Engineering a nanobody against a DUF3718 protein

The target was a DUF3718 domain-containing protein from Alteromonadaceae.

Target sequence: MLKIVKTSLVIATATLAFTGTAHANVEEALANICNIVTADDKGELRKKIRSVESDYRLKLHDYYSGISCNGQSLIRTAIENNAVEVGTLLVKKMPSKELQAPEKDGKTLQAWISENGHQSHAIASVLEGRL

Starting nanobody, numbered sequentially along the chain: EVQLQASGGGFVQPGGSLRLSCAASGANNLVYSSGWFRQAPGKEREFVSAIIDYYGTTHYYADSVKGRFTISRDNSKNTVYLQMNSLRAEDTATYYCAWFLLLGGRIYREYWGQGTQVTVSS

Folding the sequences together gives this model.
């Protein structure tokens, strides 16, 4: 823990991107992912996942839990917005172990689906096939 | 851009308690880890405590504060707290809160508050 913080402090003070245009950082790269999911834009989501992996060496499961769209995970956001294409992509790209893990509120995706009446949702069916 | 405001410092006698607060503004849709650090005059900044996940289930404490300090977080207020009990003179320092973007085991961004002074003296 202590060494991680010291290393990041040094990195934050020493790292400069070329020129005064500061736009290629991971915060900026992930800033619009909630909008992409809400819009059910499968092509843009695929492009985002690839560019984040290429630029930052981060796979979807490395940042999935690091995103909260109005308090919801990406897959819950897809279900709430009936974003079937991106929701299907997310469920298929996440490791099965992570899909079974408790999410932010201590509930698994399956428990949350049942409690919120989403059992008949297309994304819920895809999830069942991954469990 | 995230901006952090730390507060709750003050003067307290040994054995006393204080509760520090760190409120964030300008937060986005990313989940940050949060932590407390302290620095006494002439010394290096040292780790005190951290919450690594959004819901506060993974806590870390420096050995010197375990059992006396408790970190917690209220996500509805974007605020992290440090409850400090059984305070000792050696806890005297400026306390800084920090928020980190921790993804895949690496820190990609960090934000720091300006600090709040804690003085433990009879």
């Amino acid at each position: 823990m202590l060494k991680i913080v010291k290393t990041s402090l040094v990195i934050a003070t020493a790292t400069l991107a070329f020129t005064g245009t500061a736009h290629a950082n991971v915060e900026e790269a992930l800033a619009n992912i909630c909008n992409i999911v809400t819009a059910d834009d499968k092509g843009e989501l695929r492009k985002k996942i690839r560019s984040v992996e290429s630029d930052y060496r981060l796979k979807l499961h490395d940042y999935y839990s690091g995103i909260s769209c109005n308090g919801q995970s990406l897959i819950r956001t897809a279900i709430e917005n009936n974003a079937v294409e991106v929701g299907t992509l997310l469920v298929k790209k996440m490791p099965s172990k992570e899909l079974q893990a408790p999410e932010k509120d201590g509930k698994t995706l399956q428990a949350w689906i049942s409690e919120n009446g989403h059992q008949s949702h297309a994304i819920a069916s895809v999830l069942e096939g991954r469990l | 851009e995230v901006q952090l405001q730390a507060s709750g410092g003050g003067f307290v006698q040994p054995g006393g308690s204080l509760r520090l607060s760190c409120a964030a503004s300008g937060a986005n849709n990313l989940v940050y880890s949060s932590g407390w650090f302290r620095q006494a005059p002439g010394k290096e900044r040292e780790f005190v405590s951290a919450i690594i996940d959004y819901y506060g289930t993974t806590h870390y404490y420096a050995d010197s504060v375990k059992g006396r300090f408790t970190i917690s977080r209220d996500n509805s207020k974007n605020t992290v707290y440090l409850q400090m009990n059984s305070l000792r003179a050696e806890d005297t320092a400026t306390y800084y809160c920090a928020w980190f973007l921790l993804l895949g085991g690496r820190i990609y961004r960090e934000y720091w508050g300006q600090g709040t002074q804690v003085t433990v003296s009879s």

All structures and binding outcomes here were predicted by modeling, not measured.

The first mutant changed nanobody Ile52 to Val, Phe100 to Tyr, Gly104 to Val and Arg106 to Tyr. In the starting parent, Phe100 lay against target Val5, Gly104 grazed target Leu58 and Asp62, Arg106 grazed target Tyr56, and Ile52 had no lasting contact. The mutant was predicted to bind far worse. It gave no reliable pose; a valine at 104 may have crowded the target, but no single change could be blamed.

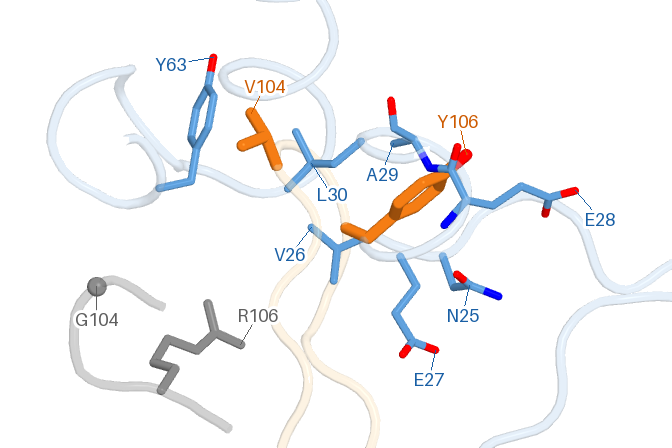
Gly104 to Val and Arg106 to Tyr, overlaid on the parent's pose near target Val26, Glu27 and Tyr63, with old side chains gray, new ones orange and target residues blue. Throughout, dashed lines are the polar contacts of just the one model drawn; the discussion ignores those that don't recur across predictions.

Next came Asn29 to Tyr and Leu103 to Tyr. Asn29 touched target Cys34 and shared a backbone hydrogen bond with target Ser68, while Leu103 sat against target Val26, Leu58 and Tyr63. Predicted binding was far worse. The complex could not be modeled with confidence, perhaps because one of these sites could not accommodate a large ring bearing a hydroxyl.

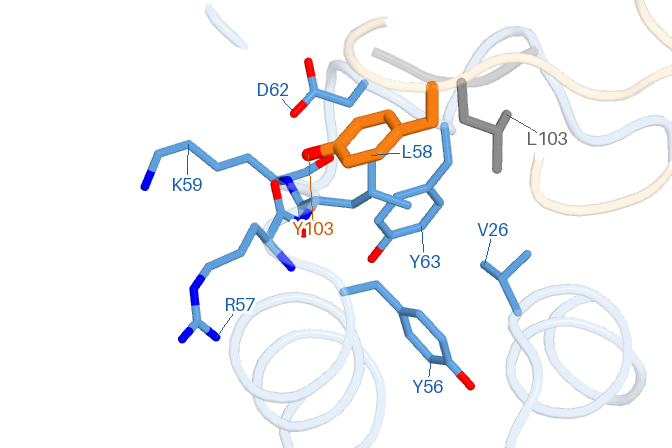
Leu103 to Tyr, overlaid on the parent's pose near target Val26, Leu58 and Tyr63.

The third mutant combined Ile52 to Val with Tyr108 to Ser. Unlike the uninvolved Ile52, Tyr108 in CDR3 covered target Val26, Tyr56 and Leu58 and hydrogen-bonded to the Tyr56 backbone. This mutant was predicted to bind worse. Ser108 only brushed target His23 and Val26, and the pose shifted, suggesting that serine was too small and polar for this hydrophobic patch.

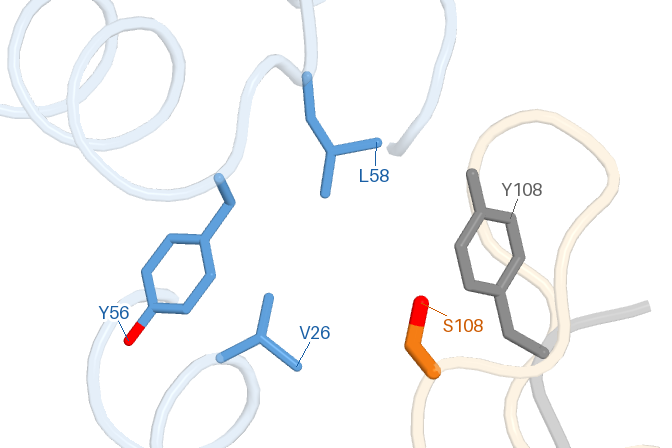
Tyr108 to Ser, with target Val26, Tyr56 and Leu58.

Phe100 to Tyr, Ile107 to Ala, Tyr108 to Lys and Tyr111 to Gly were then made together. The old residues touched, respectively, the target's Val5, Ser8, hydrophobic patch and Glu27. The prediction was for far worse binding. No dependable pose emerged. Placing a charge on the patch and losing a hydrogen bond to target Glu27 were both plausible causes.

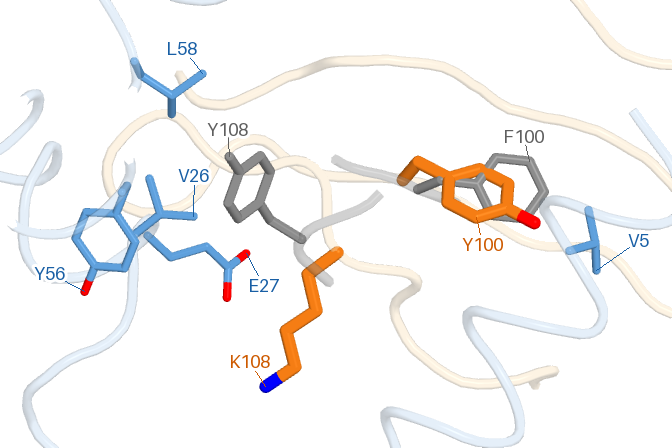
Tyr108 to Lys and Phe100 to Tyr, overlaid on the parent's pose near target Val5, Val26, Tyr56 and Leu58.

Phe100 to Trp, made alone, enlarged the ring that rested on target Val5. Predicted binding was about the same. The pose moved and Trp100 found no stable partner, so the Val5 contact probably contributed little. The change was not kept.

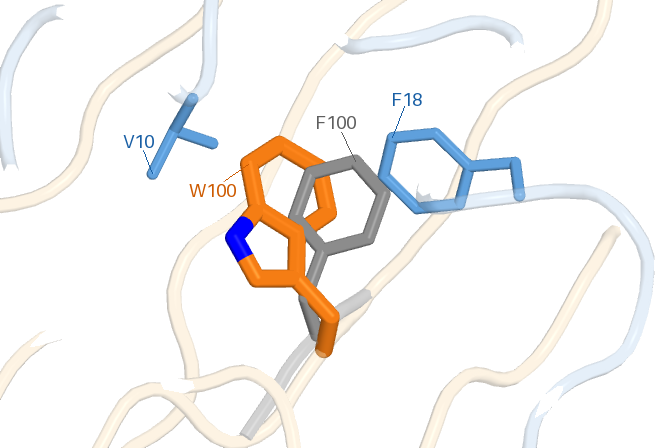
Phe100 to Trp, with target Val10 and Phe18.

The sixth mutant carried Asn28 to Thr, Tyr32 to Asn, Tyr55 to Arg and Tyr108 to Thr. Asn28 skimmed target Glu27, Tyr32 hydrogen-bonded to it, Tyr55 leaned on target Lys104, and Tyr108 covered the patch. It was predicted to bind far worse. Its placement was uncertain, though the shorter side chains at 32 and 108 may have failed to reach their partners.

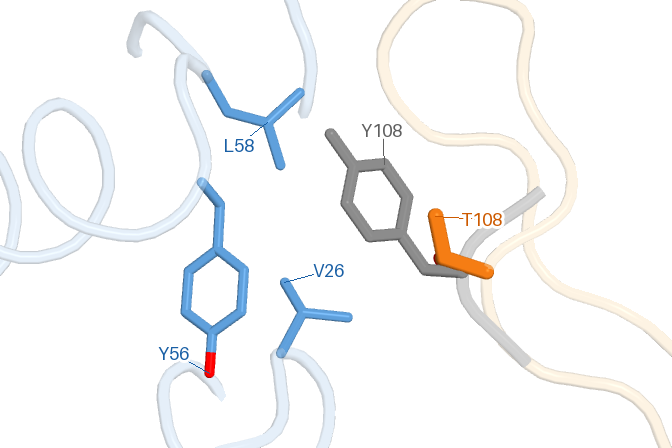
Tyr108 to Thr, overlaid on the parent's pose near target Val26, Tyr56 and Leu58.

Another mutant altered CDR3 with Leu103 to Arg, Ile107 to Leu, Tyr108 to Trp and Arg109 to His. Leu103 and Tyr108 shared the patch, Ile107 touched target Ser8, and Arg109 formed a salt bridge with target Glu27. Binding was predicted to be far worse. There was no trustworthy pose, but a charged arginine among hydrophobic residues was a likely contributor.

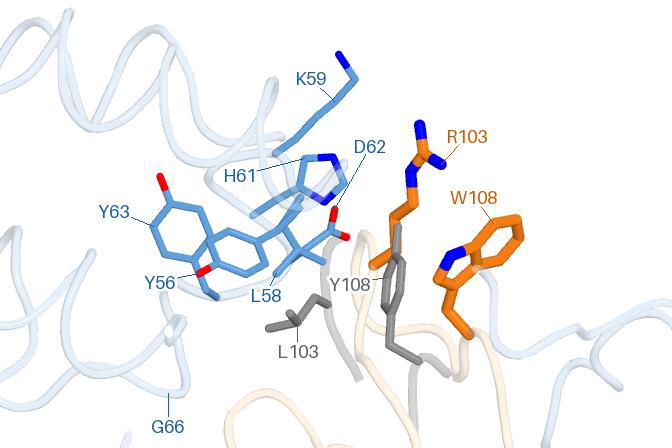
Leu103 to Arg and Tyr108 to Trp, with target Tyr56, Leu58 and Tyr63.

Asn28 to Gly removed a CDR1 side chain that only skimmed target Glu27. The mutant was predicted to bind better and became the parent. Gly28 made no persistent contact, so contacts did not explain the gain. Glycine may have allowed the loop a more favorable backbone conformation.

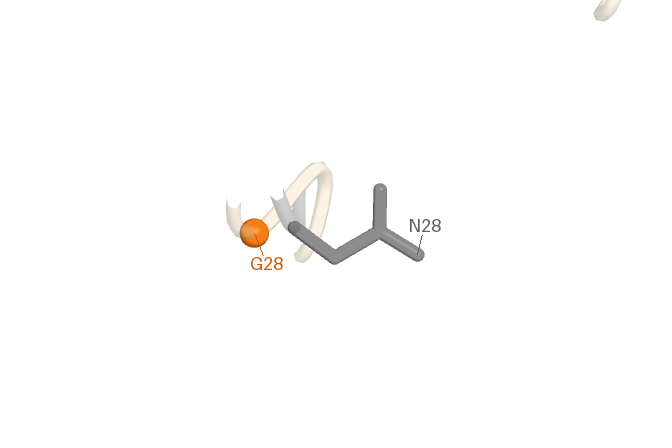
Asn28 to Gly, with no target residue close enough to draw.

Phe100 to Trp was tried on this new parent, in which Phe100 no longer had a regular target partner. Predicted binding was essentially unchanged, and the parent stayed. The pose shifted and Tyr108 reached target His23, but Trp100 itself remained unengaged.

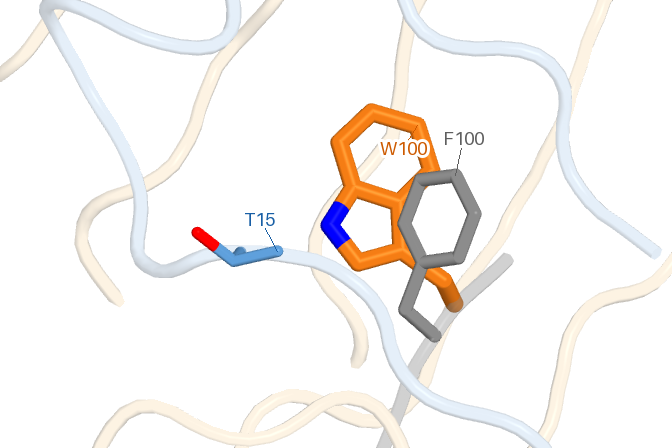
Phe100 to Trp, with target Thr15.

The tenth mutant paired Tyr55 to Lys with Phe100 to Trp. Phe100 was unengaged, whereas Tyr55 in CDR2 lay along target Glu103, Lys104 and Asp105, hydrogen-bonding to the backbone of the first two. The pair was predicted to bind better, and both changes were carried forward. Lys55 formed a salt bridge with target Glu98 and hydrogen bonds with target His61 and Ser65, while Gly104 gained a backbone hydrogen bond with target Asp62. Since Trp100 alone had been neutral, the lysine and its charge pairing probably supplied the gain.

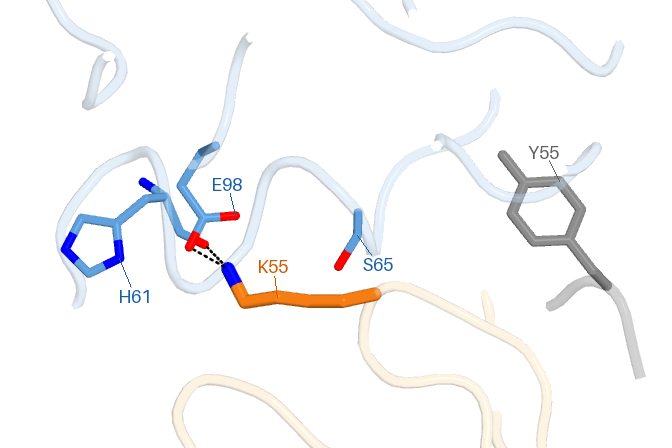
Tyr55 to Lys, with target His61, Ser65 and Glu98.

Thr57 to Ile, Leu102 to Ile, Tyr108 to Met and Arg109 to Ser followed. The first two residues had no lasting target contacts, Tyr108 lay on the patch, and Arg109 paired with target Glu27. Predicted to bind better, this mutant became the parent. In a shifted pose, Met108 covered target Val26, Tyr56 and Leu58, Ser109 hydrogen-bonded to target Glu27, and Leu101 settled against that glutamate. Neither isoleucine engaged the target, and Lys55 lost its bond to target Ser65. No change could be credited alone, but neither a ring at 108 nor a salt bridge at 109 appeared essential.

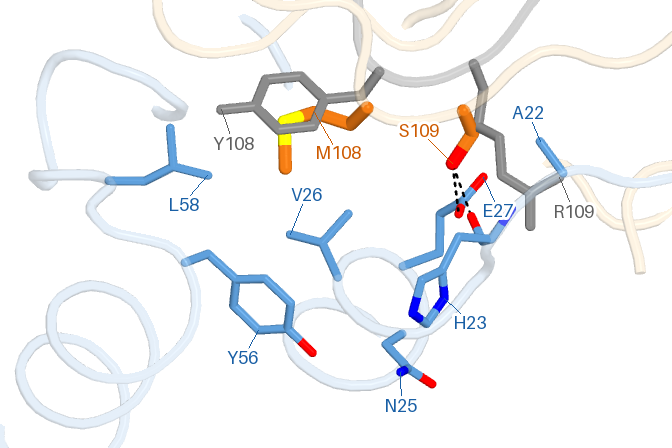
Tyr108 to Met and Arg109 to Ser, with target Val26, Glu27, Tyr56 and Leu58.

The twelfth mutant changed Val31 to Arg, Leu103 to Phe, Ile107 to Glu and Tyr111 to Pro. Val31 touched target Gly66 and Lys104, sharing a backbone hydrogen bond with the glycine. Leu103 met target Leu58 and Tyr63, Tyr111 hydrogen-bonded to target Glu27, and Ile107 was free. Predicted binding became far worse. No convincing complex formed; arginine may have been repelled by target Lys104, or proline may have distorted CDR3.

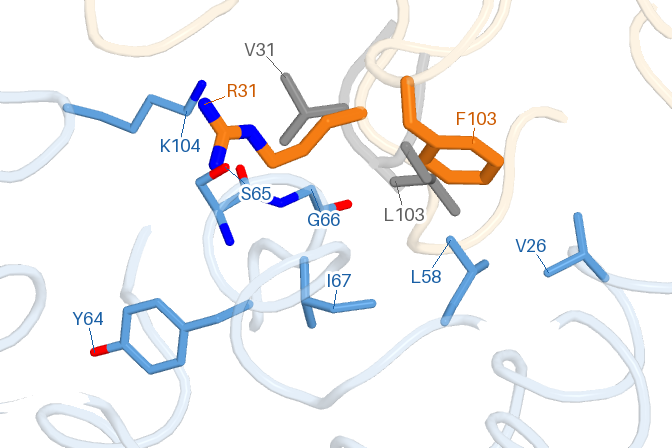
Leu103 to Phe and Val31 to Arg, overlaid on the parent's pose near target Leu58, Gly66 and Lys104.

Val31 to Thr, Ile52 to Val, Thr58 to Val and Tyr111 to Leu came next. Only Val31 and Tyr111 had consistent target contacts, as just described. This mutant was predicted to bind far worse. It lacked a reliable pose, and like the previous one it altered both 31 and 111, suggesting that at least one of them mattered.

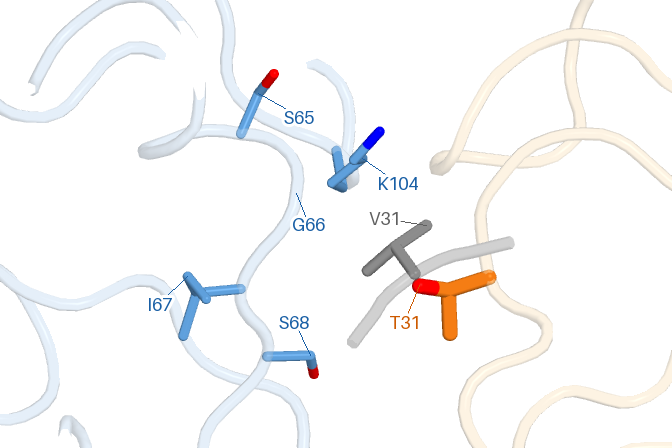
Val31 to Thr, overlaid on the parent's pose near target Gly66 and Lys104.

Leu101 to Val and Glu110 to Asp each shortened a CDR3 side chain. Leu101 rested on target Glu27, and Glu110 had no regular partner. The result was worse predicted binding. Val101 scarcely reached Glu27, and Lys55 lost its hydrogen bond to the target His61 backbone. These losses apparently outweighed the new contacts, which included Asp110 against target Phe18.

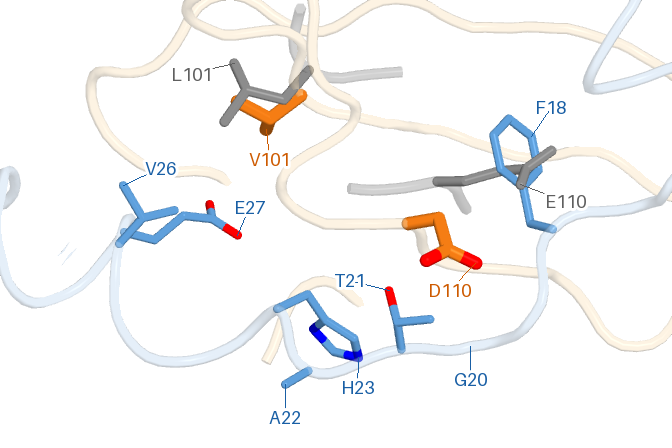
Glu110 to Asp and Leu101 to Val, with target Phe18 and Glu27.

Leu103 to Phe was then made alone, replacing the residue against target Leu58 and Tyr63. The mutant was predicted to bind about as well as the parent, which was retained. In a shifted pose, the ring also reached target Val26, Leu30 and Gly66, without evident benefit. This tolerance suggested that the twelfth mutant's loss involved its other changes.

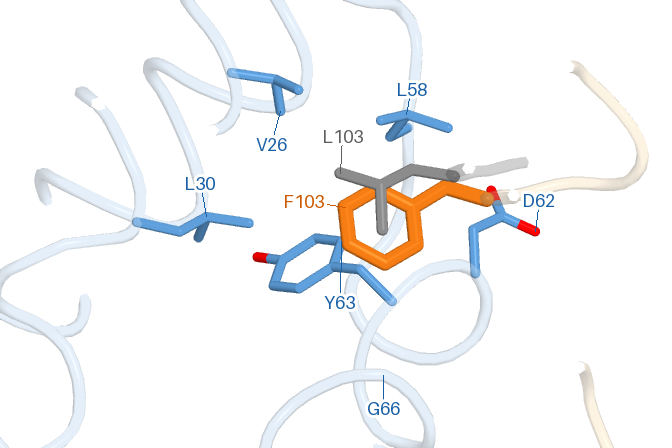
Leu103 to Phe, with target Val26, Leu30, Leu58, Tyr63 and Gly66.

The best design carried Asn28 to Gly, Tyr55 to Lys, Thr57 to Ile, Phe100 to Trp, Leu102 to Ile, Tyr108 to Met and Arg109 to Ser. Its interface was modeled confidently, and it was predicted to bind far better than the starting nanobody.

Final sequence: EVQLQASGGGFVQPGGSLRLSCAASGAGNLVYSSGWFRQAPGKEREFVSAIIDYKGITHYYADSVKGRFTISRDNSKNTVYLQMNSLRAEDTATYYCAWWLILGGRIMSEYWGQGTQVTVSS

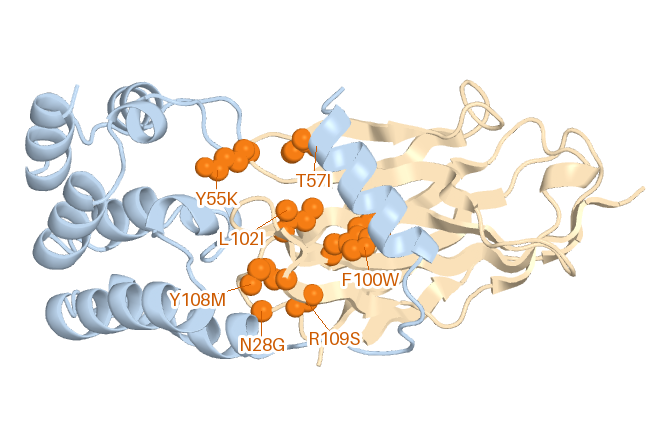
The final complex, with the target pale blue, the nanobody pale orange and the changed side chains as orange spheres.

Overall, the predictions favored sizable hydrophobic side chains over target Val26, Tyr56, Leu58 and Tyr63: Leu or Phe at nanobody position 103, and Met or Tyr at 108. They favored surrounding target Glu27 with hydrogen-bond donors (Tyr32, Ser109 and Tyr111) and the full reach of Leu101. Complementary charges suited CDR2, where Lys55 paired with target Glu98 and Asp53 with target Lys104. In CDR1, glycine was preferred at 28, while Asn29 and Val31 held backbone hydrogen bonds to target Ser68 and Gly66. The predictions argued against small polar or charged residues at 108, Arg or Tyr at 103, a side chain at 104, and replacing Val31 and Tyr111 together, although each of these warnings came from mutants with more than one change.